# A minibinder against an ABM domain-containing protein from Pseudomonas

Target sequence: MTIEAVTTVKIRAREVDSKKVEDQLAMGAAVLSRAAGCLNCLYTRRFSRSPEWILSTYWVDRASMAENMSSHQMQDFIRDIYECSLEVDFRCFVADGK

Starting binder sequence: NKKIKSLIKKLLKKMREAKSKKTQLYYMKLFAIVLLLEDDPDVSDEKIEEFAEEYQKLIDSGKASKKALEKLLEKFGIDVVLGGDFDVFDFSQ

All structures and effects on binding were computed rather than measured.

## Helix 2 and the binder's strand

F31→L/L36→R/D42→E left the design a much weaker predicted binder. In helix 2, F31 had rested on target V6 and F93, whereas leucine only grazed V6 and Y58. R36 paired with target E52 but lay near the like charge of R46, while E42 kept the loop's salt bridge to target R49. The binder also shifted, probably reflecting a poorer fit of helix 2.

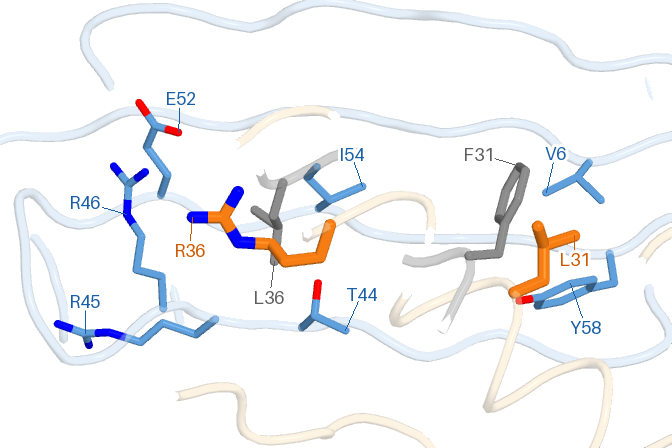
L36→R and F31→L near target V6, R46, E52 and Y58, with old side chains gray, new ones orange and target residues blue. Throughout, dashed lines are the polar contacts of just the one model drawn; the description keeps to bonds found in a majority of the models.

The variant with K29→V/A32→V/D40→A was expected to bind less avidly than the starting design. Binder position 29 made no lasting contact either way, and V32 filled space against target T44 and I54. A40 gave up salt bridges to target R46 and R49. Either that loss or the β-branched valines, which suit helices poorly, could have been responsible.

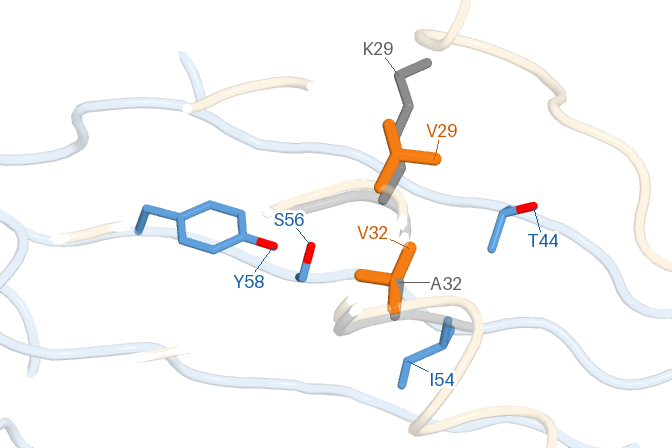
A32→V and K29→V with target T44, I54, S56 and Y58.

Upon M28→Q/G83→Y, the complex was predicted to form more readily. In helix 2, Q28 traded methionine's packing on target I3 and L42 for hydrogen bonds to N40 and, through the backbone, Y58. In the binder's strand, where glycine had made no lasting contact, Y83 paired backbones with target Y43, lay against Y43 and R45, and hydrogen-bonded to E22. Either change could have helped, and both were carried forward.

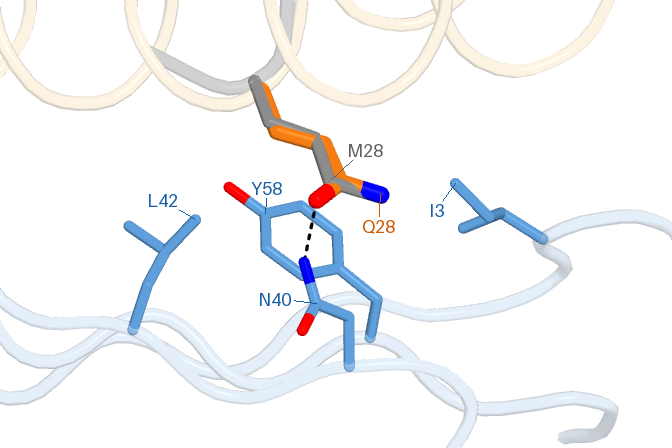
M28→Q with target I3, N40, L42 and Y58.

Modeling suggested that L35→V/D40→A, versus the best design so far, barely altered binding. Binder V35 preserved leucine's packing on target I54 and F93 and its backbone hydrogen bond to K10. A40 again lost the salt bridge to target R46, which therefore seemed dispensable in this setting.

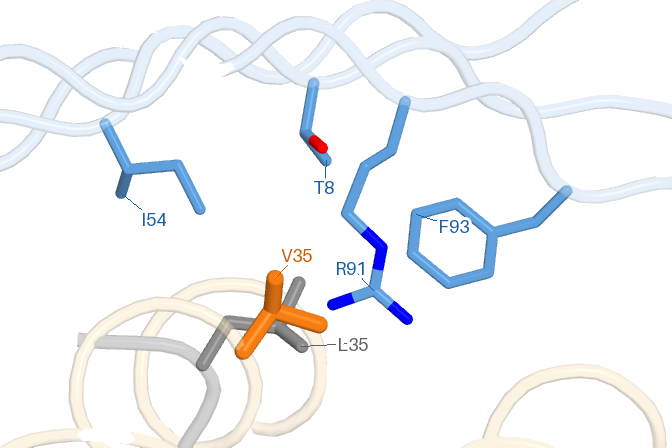
L35→V with target T8, I54, R91 and F93.

## The helices and the acidic loop

L12→F/L36→F made the design a weaker predicted binder. In helix 1, F12 settled onto target V6, F93, V94 and A95, where leucine had made only glancing contact. Binder F36 added target R45 to leucine's partners, T44, R46 and E52 to I54. However, binder L37, D79 and L82 lost packing nearby, suggesting that the ring at 36 crowded its neighbors.

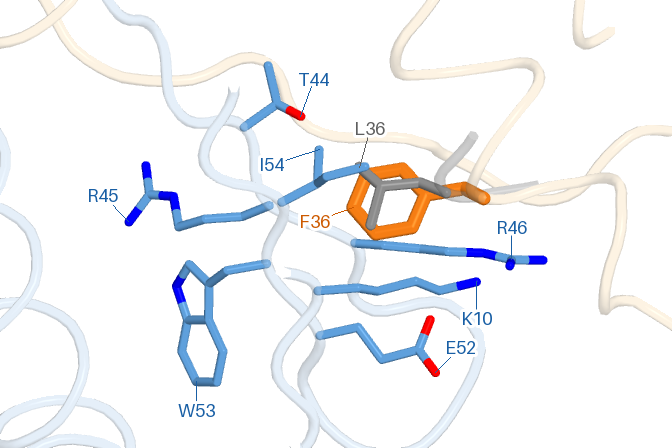
L36→F with target T44, R45, R46, E52, W53 and I54.

With L25→K/L36→M/D39→W, the binder was expected to hold the target far less avidly than the best design so far. Binder position 25 remained peripheral, and M36 kept only target R46 and I54 as partners. W39 replaced a salt bridge to target K10 with packing on K10, I11, R12, E87 and D89, a mostly charged patch that probably suited an indole poorly.

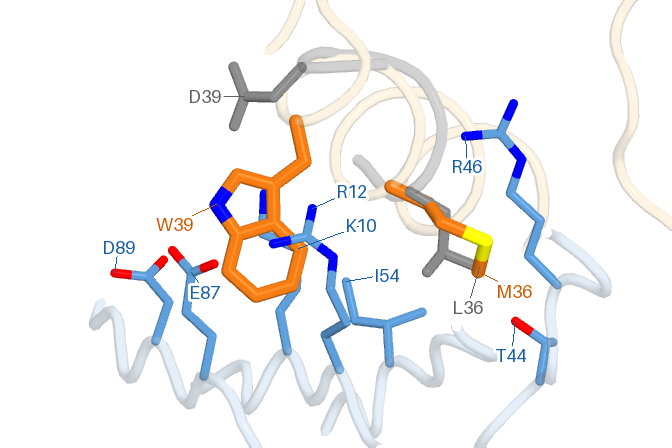
L36→M and D39→W with target K10, R12, R46, I54, E87 and D89.

Upon L12→F/L36→F/D85→N, the modeled complex formed much less readily. The phenylalanines sat largely as before, and binder L37 and D79 again lost packing. Binder N85 gained a hydrogen bond to the backbone of target C41, yet this variant fared worse than L12→F/L36→F alone. That implicated D85→N, although the contacts did not reveal why.

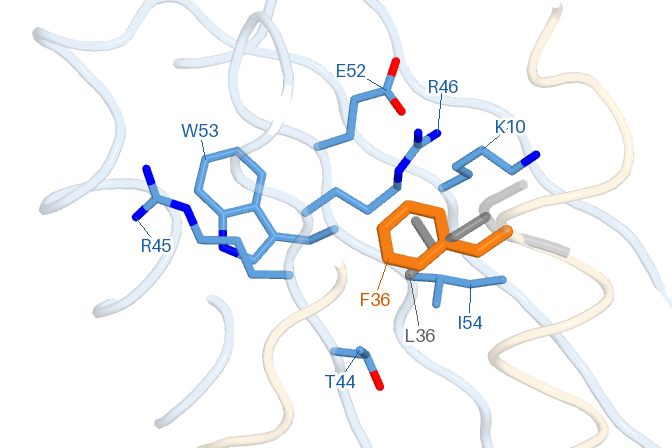
L36→F with target K10, T44, R46, E52 and I54.

The model suggested that D39→A/D40→E/Y83→Q greatly loosened binding. Binder A39 could not pair with target K10, and the longer E40 kept its bridge to R46 but approached the like charge of E52. Binder Q83 retained backbone pairing and packing with target Y43 but lost E22 and R45. Both loop and strand may have contributed.

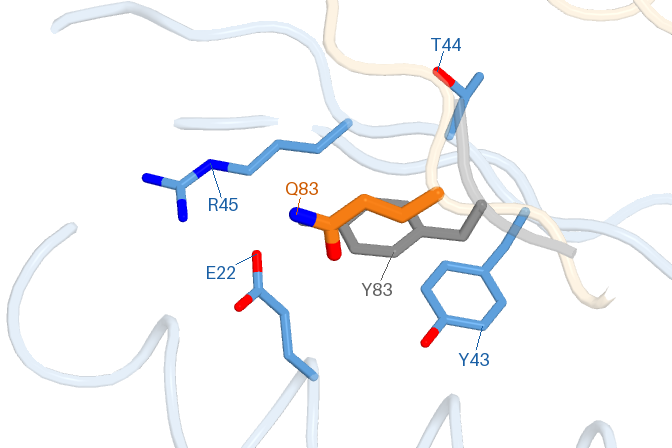
Y83→Q with target E22, Y43, T44 and R45.

L35→F/L37→S/D39→S yielded a far weaker predicted binder. Binder F35 reached target R91 but lost the backbone hydrogen bond to K10, and binder E38 no longer paired with R91, perhaps displaced by the ring. S37 gave up leucine's packing on target R46. S39 exchanged the salt bridge to target K10 for hydrogen bonds to K10, E52 and R46, apparently without offsetting the losses.

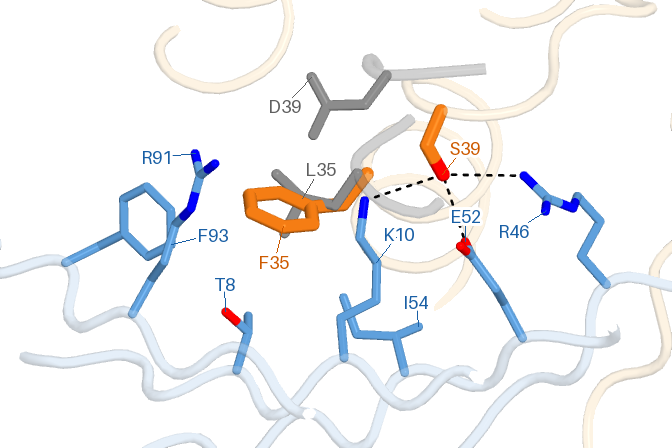
L35→F and D39→S with target K10, R46, E52, R91 and F93.

The variant with E38→N/D42→G was expected to bind less avidly than the best design so far. Binder E38, at the end of helix 2, had formed a salt bridge with target R91, and D42 in the loop had done so with R49. Neither replacement made lasting contact, consistent with a benefit from acids facing these arginines.

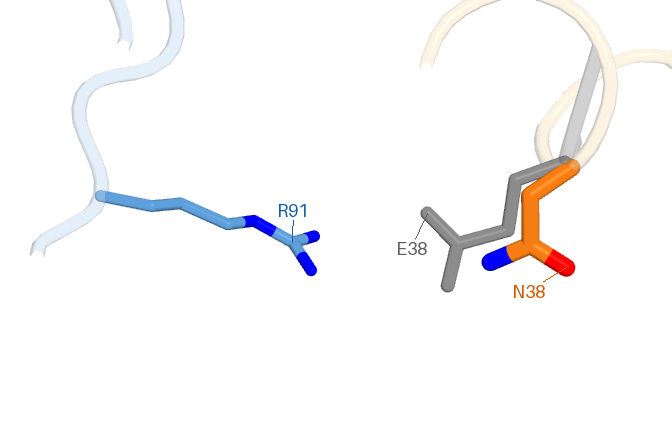
E38→N with target R91.

## Nonpolar contacts and the paired strand

Upon M15→I/I78→L, the complex was predicted to form less readily. In helix 1, M15 had spanned target I3 and Y58, but isoleucine reached only Y58, and neighboring binder R16 lost packing on target T2 and I3. Binder position 78 stayed clear of the target, so branching near the backbone at 15 was the likelier cause.

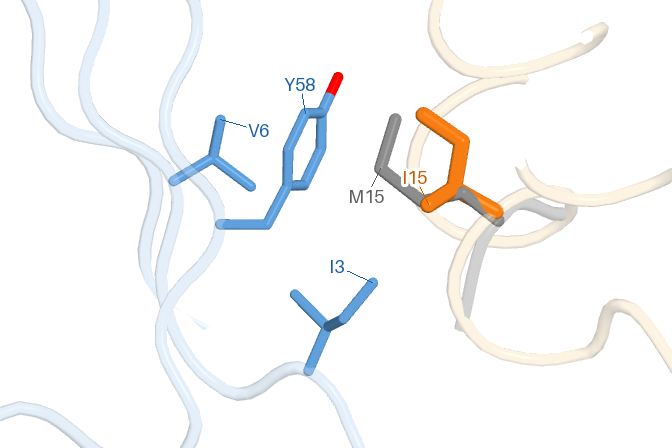
M15→I with target I3, V6 and Y58.

Modeling indicated that F31→M/D40→E/D42→N loosened binding. Binder M31 still touched target V6 and F93, though without an aromatic face, and E40 still paired with R46. Binder N42 lost the salt bridge to target R49, and Y83 lost its backbone pairing with target Y43. No single cause could be separated out.

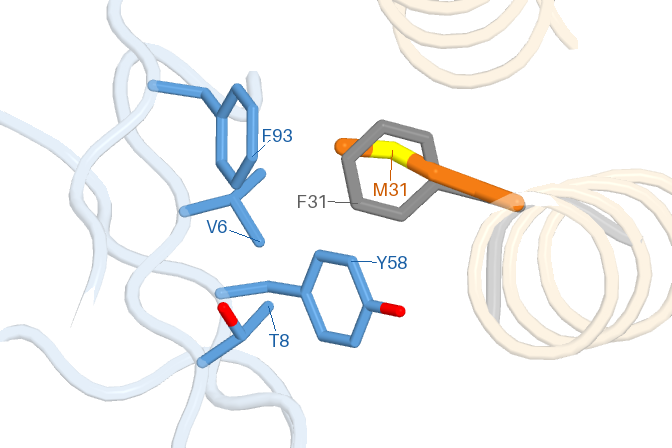
F31→M with target V6, T8, Y58 and F93.

F31→V/Y83→F/D85→P left the design a weaker predicted binder. Binder V31 appeared too short to reach target V6 and F93. F83 kept tyrosine's pairing and packing but had no hydroxyl for target E22, while binder P85 only brushed target C41. The vacated nonpolar contact at 31 was a plausible source of the decline.

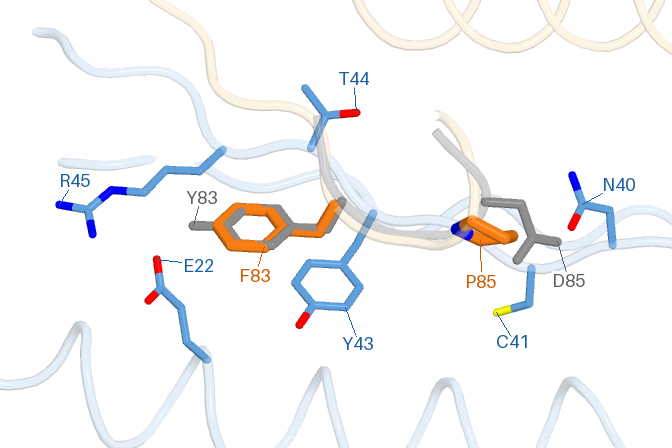
Y83→F and D85→P with target E22, C41, Y43 and R45.

The binder with L25→M/L35→I/Y83→M was expected to bind about as avidly as the best design so far. Binder M25 stayed peripheral, and I35 added target T8 to leucine's contacts. M83 lost the hydrogen bonds to target E22 and Y43 but lay along E22, Y43, T44 and R45, suggesting that broad packing could stand in for them.

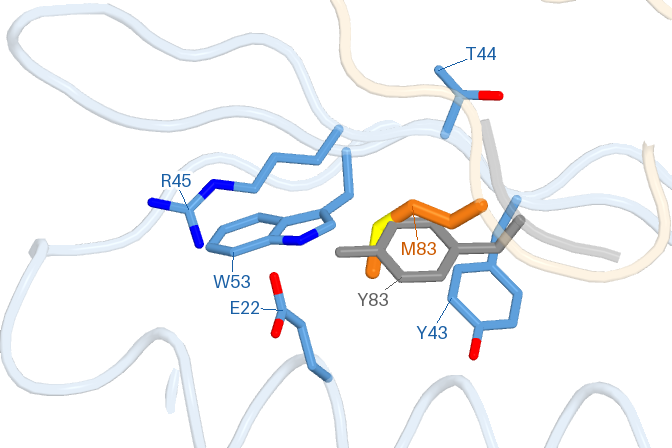
Y83→M with target E22, Y43, T44 and R45.

Upon Y55→L/L82→V, the modeled complex formed about as readily. Binder position 55, in helix 3, remained outside the interface. In the strand, V82 kept leucine's contact with target T44 and added L42. Binder D39 lost its bridge to target K10 and Y83 its hydrogen bond to E22, so neither interaction seemed essential.

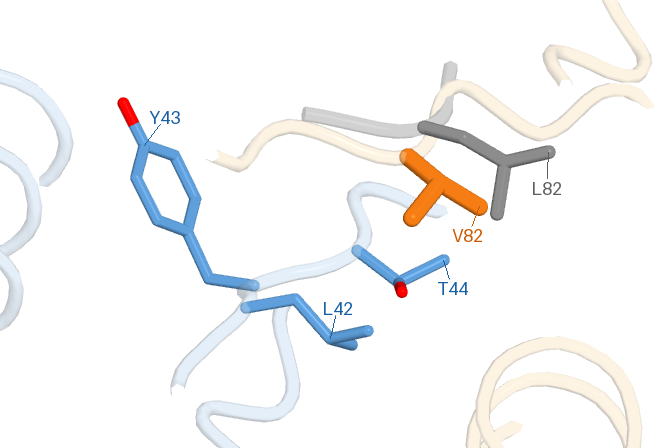
L82→V with target L42, Y43 and T44.

The model suggested that F31→Y/P41→N loosened binding sharply. Binder Y31 left target V6 and F93 for Y58, and binder I8 and L35 also lost F93. The added hydroxyl may have been unwelcome in this nonpolar cluster. Binder position 41 made no lasting contact either way, but removing proline could have altered the loop, where D39 lost its bridge to target K10.

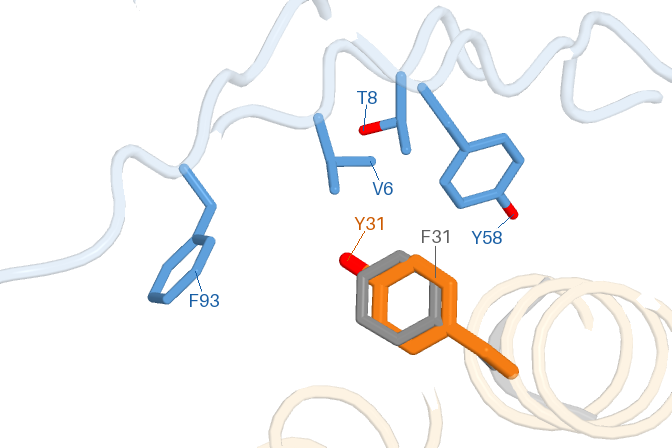
F31→Y with target V6, T8, Y58 and F93.

A32→G/V81→T gave a roughly equivalent predicted binder. Like alanine, binder G32 only skimmed the target's sheet, near I54 and S56. T81 lost valine's packing on target F47 but kept the backbone hydrogen bond to R45, suggesting that strand pairing mattered more than the side chain here.

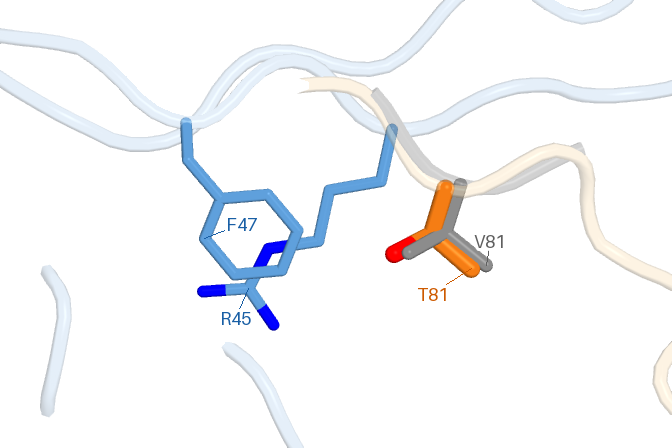
V81→T with target R45 and F47.

The variant with L12→F/M15→L/K29→N was expected to bind more avidly than the best design so far, and was carried forward. Binder F12 again covered target V6, F93, V94 and A95, and L15, unlike isoleucine, kept both I3 and Y58. N29 only grazed target L42, while binder Q24 gained a hydrogen bond to the backbone of target M1. F12 offered the clearest added packing, now with L36 in place, but its contribution was never isolated.

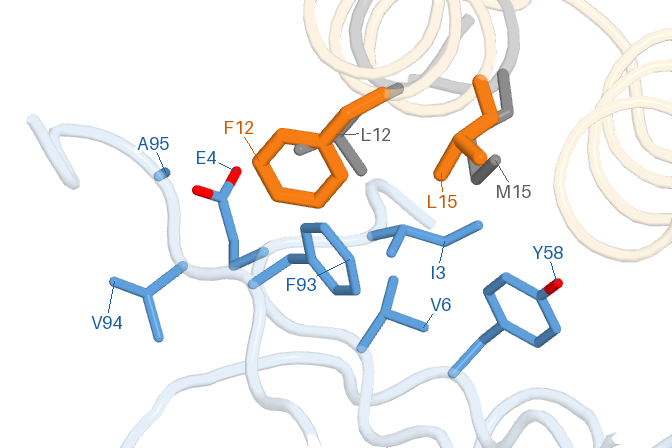
L12→F and M15→L with target I3, V6, Y58, F93, V94 and A95.

## The interface as a whole

The best design overall carried L12→F/M15→L/M28→Q/K29→N/G83→Y. It had a confidently modeled interface and was predicted to bind more strongly than the starting design.

Final binder sequence: NKKIKSLIKKLFKKLREAKSKKTQLYYQNLFAIVLLLEDDPDVSDEKIEEFAEEYQKLIDSGKASKKALEKLLEKFGIDVVLYGDFDVFDFSQ

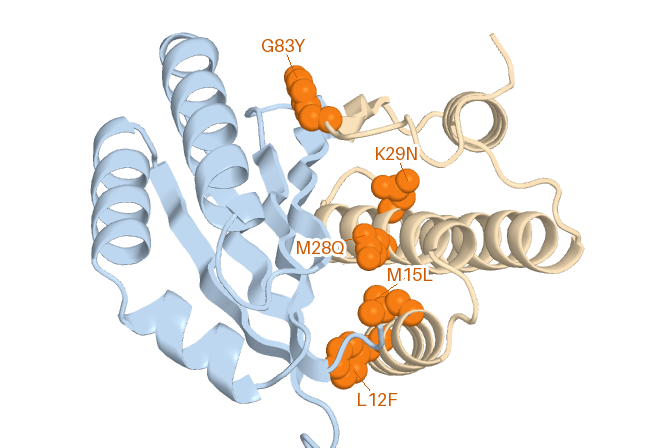
The final complex, with the target pale blue, the binder pale orange and side chains that differ from the start as orange spheres.

Although the changes were always made in groups, the predictions favored nonpolar cover of target V6 and F93, with phenylalanine at binder position 31 and probably at 12. They favored leucine or methionine at binder 15 against target I3 and Y58, an aliphatic residue at 35 against I54 and F93, and leucine at 36 between R46 and I54. Glutamine at binder 28 appeared to suit target N40. They also favored a binder strand pairing with target Y43, R45 and F47, with tyrosine or methionine at 83, and acids at binder 38 and 42 facing target R91 and R49.

Every variant that replaced binder F31, L36, D39, D42 or D85 was predicted to bind less well, as were those with isoleucine at 15 or phenylalanine at 35, so these changes appeared best avoided. Additional contacts alone were a poor guide, and the predictions tended to favor new packing that left the neighboring interactions largely intact.